Biochemist: The target is a SipL SPOCS domain-containing protein from Bacillota.

Target sequence: MDYIINPIKMGGLVKKVSDNQIKVHLHGRLGVISIPKHLVIPCDNLQEGLETEFYFSYIQVVEDPYDYDSSDMITDHEISPCLLGGKISEVNDTAVKVEIINQLGTIAVPRRWVFTPVPLKEGQNIEFYFSCMQVSR

Starting minibinder: SEEEIVEALMRRLRRLMRQYRRMMRNGDRDRRKLIRIRDALYDTLQDLYKRRKSVKFSKRQRETYYEAIEVMYEIDRALGEDEEYYWDEDDQ

Backbone model:
């Protein structure tokens, strides 16, 4: 199946830093992404208020998920979008929540962020483009 | 035919994007108008997505689809430029 949505270079604000994860709010009030600290470049000295840049795409519900290879996310200097899978963990009136494969993080986005051939439902397989986050300021 | 329906939906995307671009050129940032365009873009994109296996999109149609997604994102950014407020649940 041809993938018909593209990654977009987006920005976000670090809103919470815990022991192993950060929580980032997408600019535009477009969602919340939580990822392990090792997916942030650089990953040391993280604090609330930092600006990040990353590739992120709208999300597709898929019937036949691939064996996604997340190893292409890791880079020393340049972020690059990688096609990843996940599962819808929750759907409510305003948001869709997703768990990314391999414990790479969680995402909460508006329902309109998701394209689907069937009504949205917890447990559906999804795919999207995503990258490591680069601290930009 | 399905091909005709798909092309009509693609023309609708193009019309919506022209409306948005005209608003931006004129400095018109009316929130209700922007929301209407964004929601119409989403509805049209979603209808096209449901049909993606029935009709192979041409290169031009795929480019229109990608462009419409980017415009929908641009509108959402414009609506949320005063970004001090969180999602209701995101502080949990």
């Amino acid at each position: 199946m041809d993938y018909i949505i593209n990654p977009i270079k987006m920005g976000g604000l670090v809103k919470k830093v815990s022991d192993n994860q950060i929580k980032v709010h997408l600019h535009g009030r477009l969602g919340v992404i939580s990822i392990p600290k090792h997916l942030v470049i650089p990953c040391d000295n993280l604090q609330e208020g930092l600006e990040t840049e990353f590739y992120f795409s709208y999300i597709q519900v898929v019937e036949d998920p691939y064996d996604y290879d997340s190893s292409d996310m890791i880079t020393d200097h340049e972020i690059s979008p990688c096609l990843l899978g996940g599962k819808i963990s929750e759907v409510n009136d305003t948001a869709v929540k997703v768990e990314i494969i391999n414990q790479l993080g969680t995402i909460a986005v508006p329902r309109r962020w998701v394209f689907t051939p069937v009504p949205l439902k917890e447990g559906q397989n999804i795919e999207f483009y995503f990258s490591c986050m680069q601290v930009s300021r | 035919s399905e091909e005709e329906i798909v092309e009509a939906l693609m023309r609708r995307l193009r019309r919506l994007m022209r409306q948005y671009r005209r608003m931006m050129r004129n400095g018109d940032r009316d929130r209700r108008k922007l929301i209407r365009i964004r929601d119409a873009l989403y509805d049209t994109l979603q209808d096209l997505y449901k049909r993606r296996k029935s009709v192979k999109f041409s290169k031009r149609q795929r480019e229109t689809y990608y462009e419409a997604i980017e415009v929908m994102y641009e509108i959402d950014r414009a609506l949320g430029e005063d970004e001090e407020y969180y999602w209701d649940e995101d502080d949990q």

Structural biologist: All structures and outcomes here are computational predictions, untested by experiment.

Biochemist: In the first trial, is the binder mutation Asp90→Gly an upgrade?

Structural biologist: No, more of a predicted sidegrade. Neither residue at this loop position keeps steady contact with the target, so the starting design remains the incumbent.

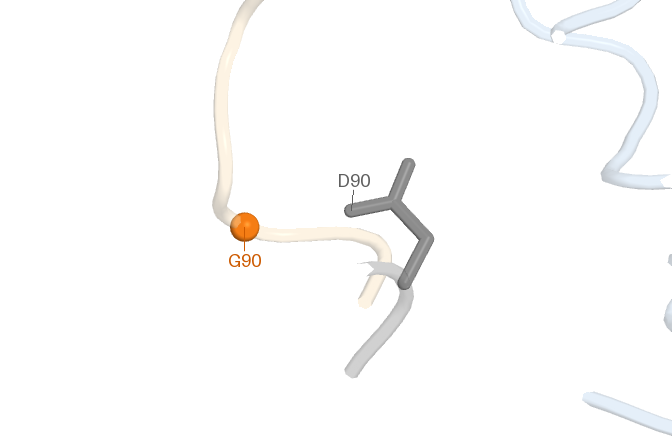
Asp90→Gly, with the old side chain gray and the new orange; target residues, blue elsewhere, are too distant to appear. In every panel, a dashed line is a polar contact in that particular model; only those that persist from model to model count as bonds in the text.

Biochemist: How is binding affected by Leu45→Lys with Lys50→Arg?

Structural biologist: Negatively, the prediction says, so both are dropped. In helix 2, Leu45 rests against the target's Phe115, whereas lysine hydrogen-bonds to the target's Ile4 backbone in a shifted pose. Arg50 loses an already marginal contact. Putting charge into a hydrophobic contact may be the cost, but neither mutation is tried alone.

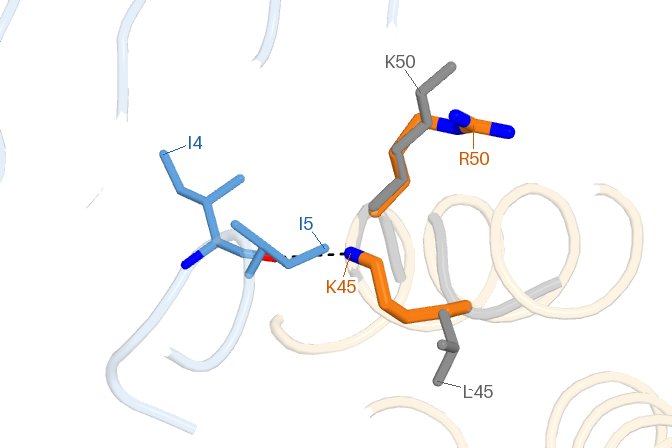
Leu45→Lys and Lys50→Arg near target Ile4 and Ile5.

Biochemist: How should Gln46→Asn rank against the incumbent?

Structural biologist: Above it in predicted binding, making this the new incumbent. Both helix 2 amides touch the target's Phe115 and hydrogen-bond to its Thr116 backbone. The contacts don't explain the gain, though a shorter side chain may have less flexibility to give up.

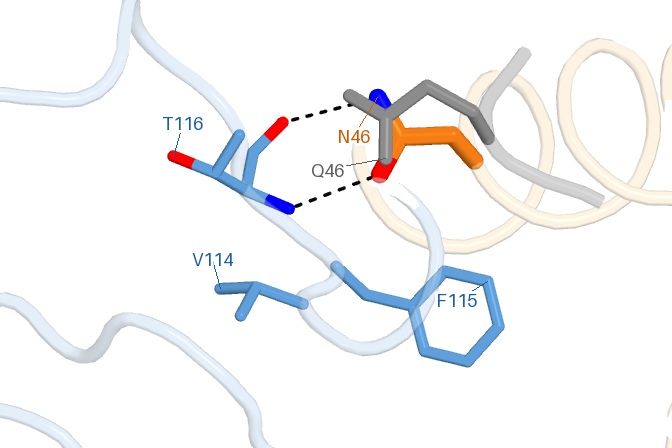
Gln46→Asn beside target Val114, Phe115 and Thr116.

Biochemist: Should Asn46→Leu with Tyr85→Gln go into affinity maturation?

Structural biologist: No, the pair is predicted to undermine binding severely. Leucine touches the target's Thr116 but cannot hydrogen-bond to its backbone, and loses Phe115. In the binder's tail loop, Gln85 leans on the target's Arg29, which tyrosine only grazed. I suspect the lost amide at 46, though the pairing leaves that open.

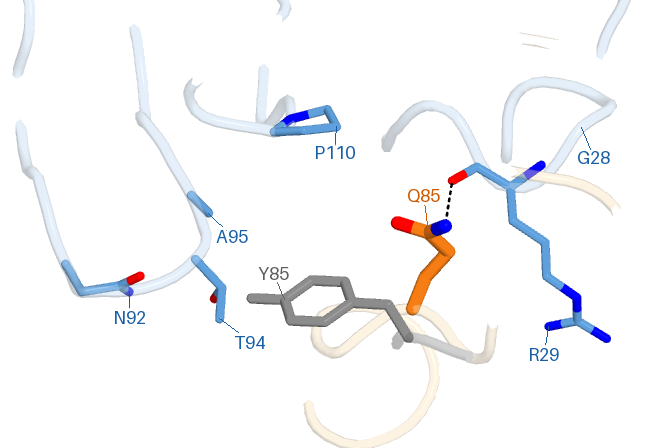
Tyr85→Gln near target Gly28, Arg29 and Pro110.

Biochemist: If the binder carried Ile69→Thr and Asp90→Tyr, would it bind more strongly?

Structural biologist: No, predicted binding stays about the same, so neither is kept. In helix 3, threonine retains isoleucine's contacts with the target's Tyr58 and Phe115, adding a hydrogen bond from its own backbone to Tyr58. Position 90 trades the incumbent's salt bridge with target Lys23 for contact with Ala95 and Ala108.

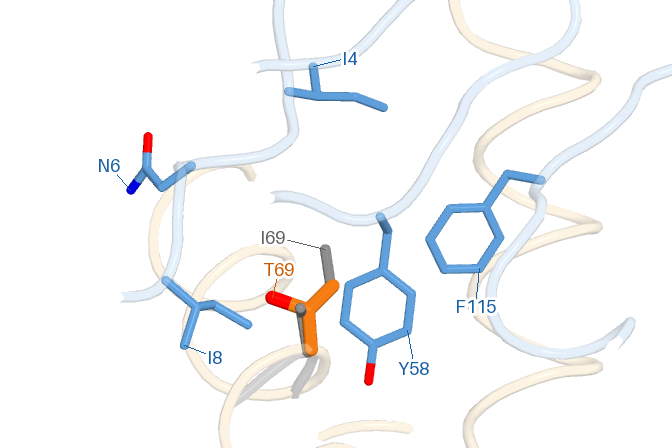
Ile69→Thr near target Asn6, Tyr58 and Phe115.

Biochemist: Is Arg77→Leu an upgrade?

Structural biologist: No, the prediction makes it a sidegrade, and we leave it. This helix 3 arginine lies against the target's His27 and Leu30, while leucine reaches only His27. The positive charge appears dispensable.

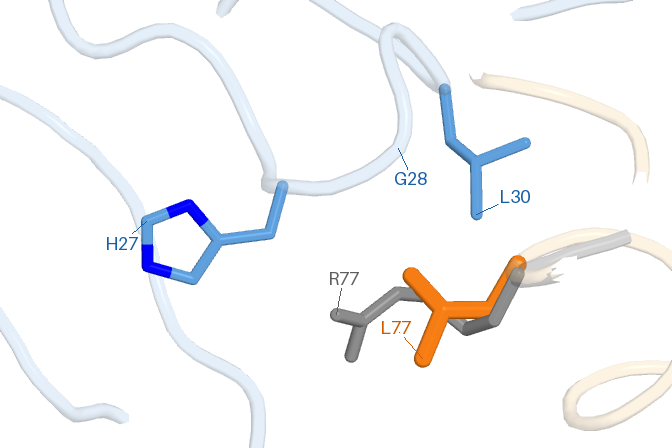
Arg77→Leu beside target His27, Gly28 and Leu30.

Biochemist: What does Met72→Trp do to binding?

Structural biologist: It sharply harms predicted binding, so methionine stays. That flexible helix 3 side chain fits against the target's Tyr58 and Phe115. With tryptophan, the binder cannot be placed reliably, perhaps because the rigid double ring is too bulky.

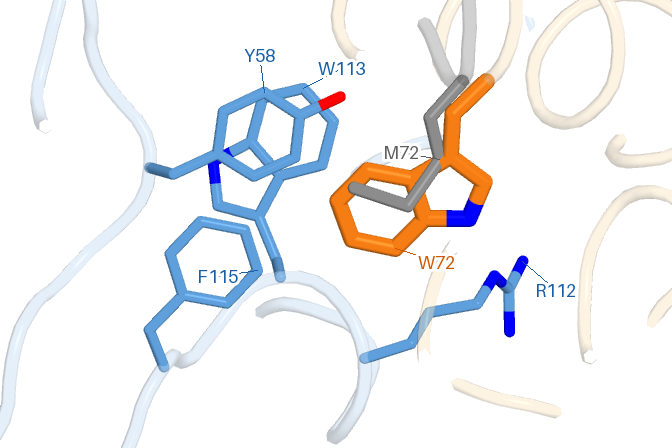
Met72→Trp near target Tyr58, Trp113 and Phe115.

Biochemist: Where does Phe57→Val with Asp76→Arg rank?

Structural biologist: Far below the incumbent in predicted binding, with no trustworthy pose. Phe57, in a binder loop, originally touches the target's Ile4. Asp76, in helix 3, touches the target's Leu30 and forms a salt bridge with Arg112. Reversing that charge could cause repulsion, but losing the ring may also matter.

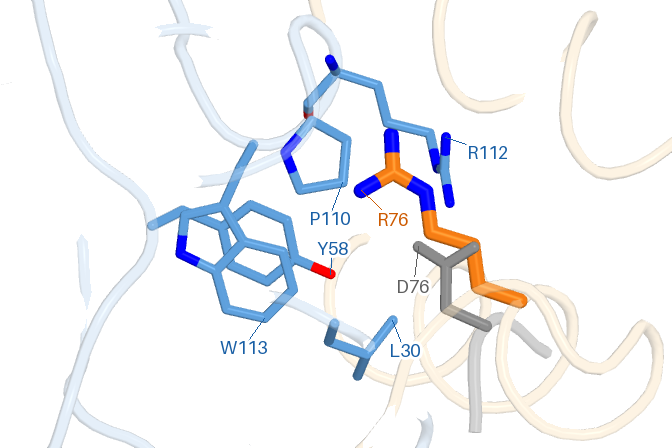
Asp76→Arg, overlaid on the earlier pose, near target Leu30, Tyr58 and Arg112.

Biochemist: Should Tyr42→Asn go into affinity maturation?

Structural biologist: It's optional, since predicted binding seems unaffected, and the incumbent stands. The helix 2 tyrosine contacts the target's Arg112 and Phe115 and hydrogen-bonds to the Val114 backbone. Asparagine keeps Phe115, but the pose shifts and it bonds to the target's Ile4 backbone instead, which may compensate.

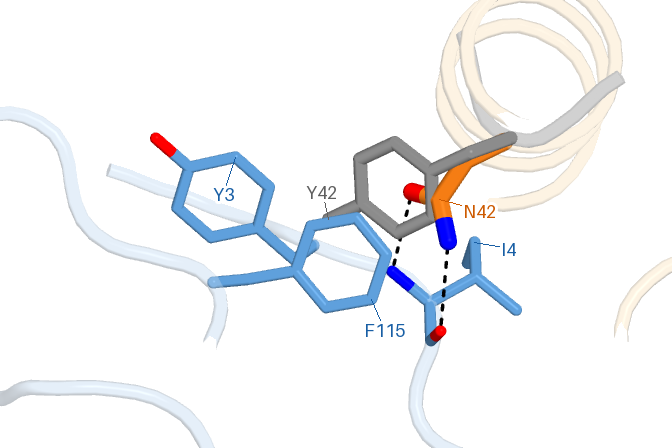
Tyr42→Asn near target Tyr3, Ile4 and Phe115.

Biochemist: Would Lys50→Leu with Tyr65→Leu strengthen binding?

Structural biologist: No, it is expected to stay about the same, so neither goes forward. Leu50 in helix 2 still meets the target's Pro117, and Leu65 in helix 3 still meets its Ile4. A plain hydrocarbon side chain seems sufficient for both contacts.

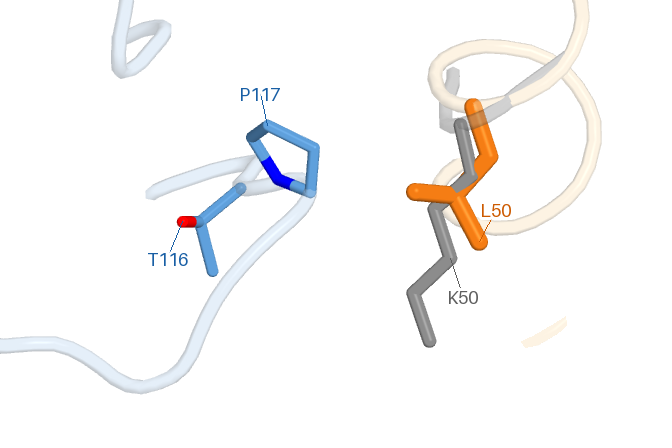
Lys50→Leu beside target Thr116 and Pro117.

Biochemist: Is Tyr66→Lys an upgrade?

Structural biologist: No, a predicted sidegrade, leaving the incumbent in place. The helix 3 tyrosine touches the target's Ile4 and Asn6, and lysine keeps only Asn6. The ring apparently contributes little.

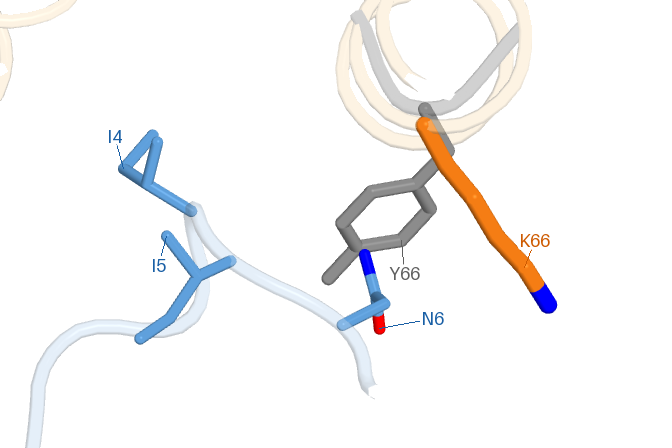
Tyr66→Lys beside target Ile4, Ile5 and Asn6.

Biochemist: How is binding affected by Tyr49→Phe?

Structural biologist: It isn't, really, in the prediction, so tyrosine stays. Removing the hydroxyl costs this helix 2 residue its hydrogen bond to the target's Val61 backbone. The ring still sits among target Gln60, Phe115, Thr116 and Pro117, and now touches Ile4, suggesting that it matters more than the hydroxyl.

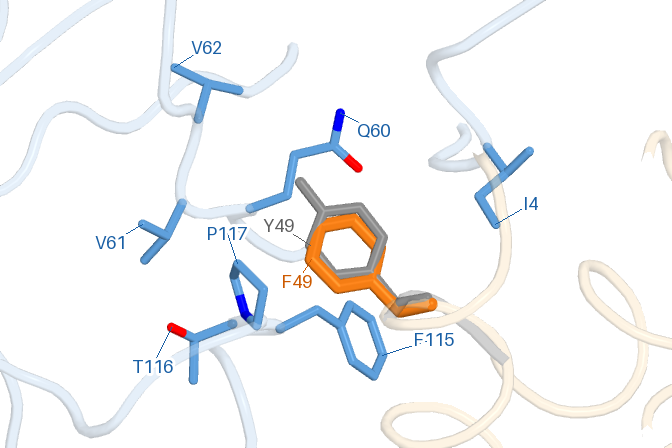
Tyr49→Phe among target Ile4, Gln60, Val61, Phe115 and Pro117.

Biochemist: How should Asn46→Gln with Arg62→Lys be ranked?

Structural biologist: Below the incumbent in predicted binding. Glutamine keeps the hydrogen bond to the target's Thr116 backbone but here loses Phe115. In helix 3, Lys62 settles against the target's Tyr3, which arginine only brushed. This fits the earlier preference for asparagine, although Lys62 could contribute.

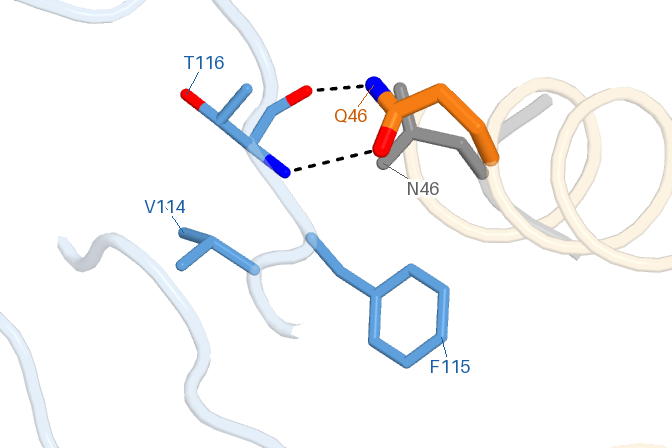
Asn46→Gln beside target Val114, Phe115 and Thr116.

Biochemist: Does Tyr73→Arg belong in affinity maturation?

Structural biologist: No, it is predicted to undermine binding. The helix 3 tyrosine covers a hydrophobic patch formed by the target's Ile8, Met10, Leu30 and Trp113. Arginine retains only Ile8, and its charged tip probably suits that surface poorly.

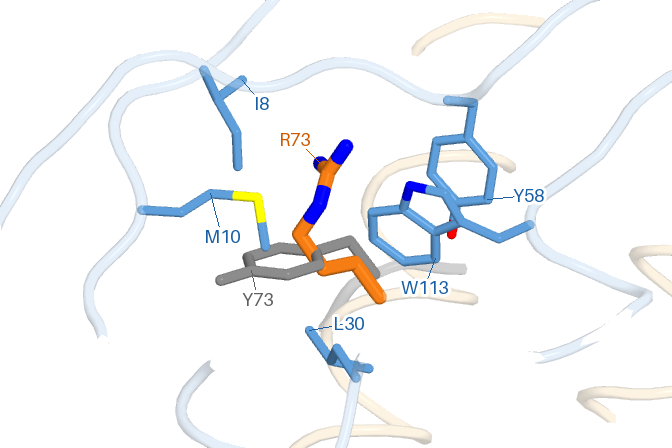
Tyr73→Arg near target Ile8, Met10, Leu30 and Trp113.

Biochemist: If the binder carried Arg52→Ser, would binding get stronger?

Structural biologist: No, computed binding stays about level, so arginine remains. It only skims the target's Val61 from helix 2, and serine skims its Ile4, so there seems little to lose.

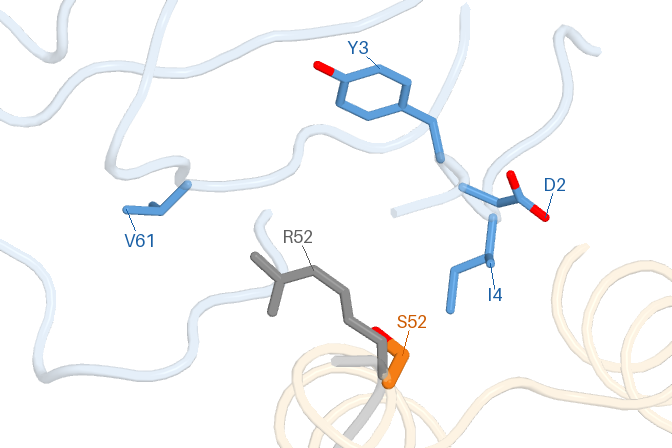
Arg52→Ser near target Tyr3, Ile4 and Val61.

Biochemist: Is Trp87→Val with Asp90→Gly an upgrade?

Structural biologist: No, a sidegrade by prediction, and it isn't kept. Trp87 hydrogen-bonds to the target's Arg29 backbone and nestles against Gly31, Ala95, Val109 and Pro110, whereas valine just brushes Thr94. Gly90 gives up the salt bridge to target Lys23. Despite its contacts, the binder's tail seems to add little.

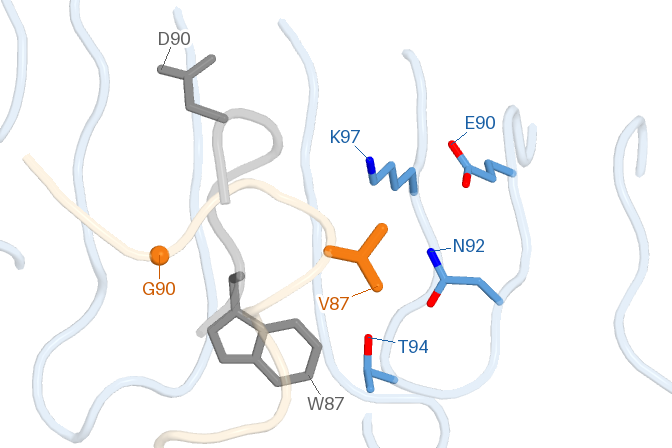
Trp87→Val and Asp90→Gly near target Asn92, Thr94 and Lys97.

Biochemist: How does Glu84→Arg affect binding?

Structural biologist: Hardly at all, the prediction says, so the incumbent holds. Neither residue at this tail position engages the target steadily, which probably explains why reversing the charge is tolerated.

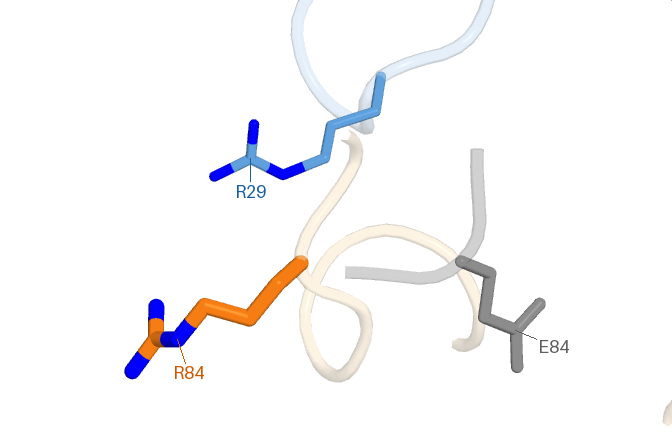
Glu84→Arg near target Arg29.

Biochemist: How should Tyr42→Phe with Ile69→Gln rank against the incumbent?

Structural biologist: Above it in predicted binding, so both are kept. Phe42 loses the hydrogen bond to the target's Val114 backbone but lies against Arg112, Val114 and Phe115. Gln69 retains contact with target Tyr58 and Phe115, and adds hydrogen bonds to the Ile4 and Asn6 backbone, which isoleucine's side chain cannot make. The binder's Asp39 also replaces Asp76 in a salt bridge with target Arg112. Glutamine's reach may help, but neither mutation can take sole credit.

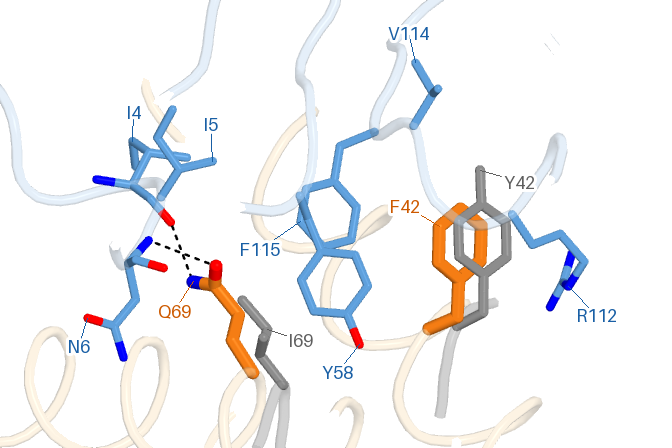
Ile69→Gln and Tyr42→Phe among target Ile4, Asn6, Tyr58, Arg112 and Phe115.

Biochemist: Which design is best overall?

Structural biologist: That one, carrying Tyr42→Phe, Gln46→Asn and Ile69→Gln. It is predicted to bind better than the start, with a confidently modelled interface.

Final sequence: SEEEIVEALMRRLRRLMRQYRRMMRNGDRDRRKLIRIRDALFDTLNDLYKRRKSVKFSKRQRETYYEAQEVMYEIDRALGEDEEYYWDEDDQ

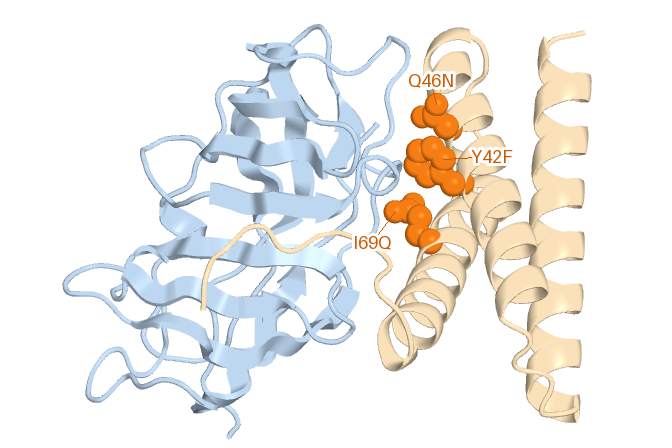
The final complex, with the target pale blue, the binder pale orange and side chains changed from the start as orange spheres.

Biochemist: What does this target want from a binder?

Structural biologist: The predictions favor helices 2 and 3 enclosing the target's Phe115 and Tyr58 with nonpolar surface: leucine at binder position 45, an aromatic ring at 49 and flexible methionine at 72. Tyrosine at 73 covers the neighboring hydrophobic patch.

They also favor amides that reach exposed target backbone: asparagine at 46 for Thr116, and glutamine at 69 for Ile4 and Asn6, the latter supported only together with phenylalanine at 42. Acidic side chains complement the target's Arg112. The binder's tail and positions 52, 65, 66 and 77 tolerate the substitutions tried.

The predictions argue against tryptophan at 72 and arginine at 73 and, less certainly because they come in pairs, against lysine at 45, leucine at 46 and arginine at 76.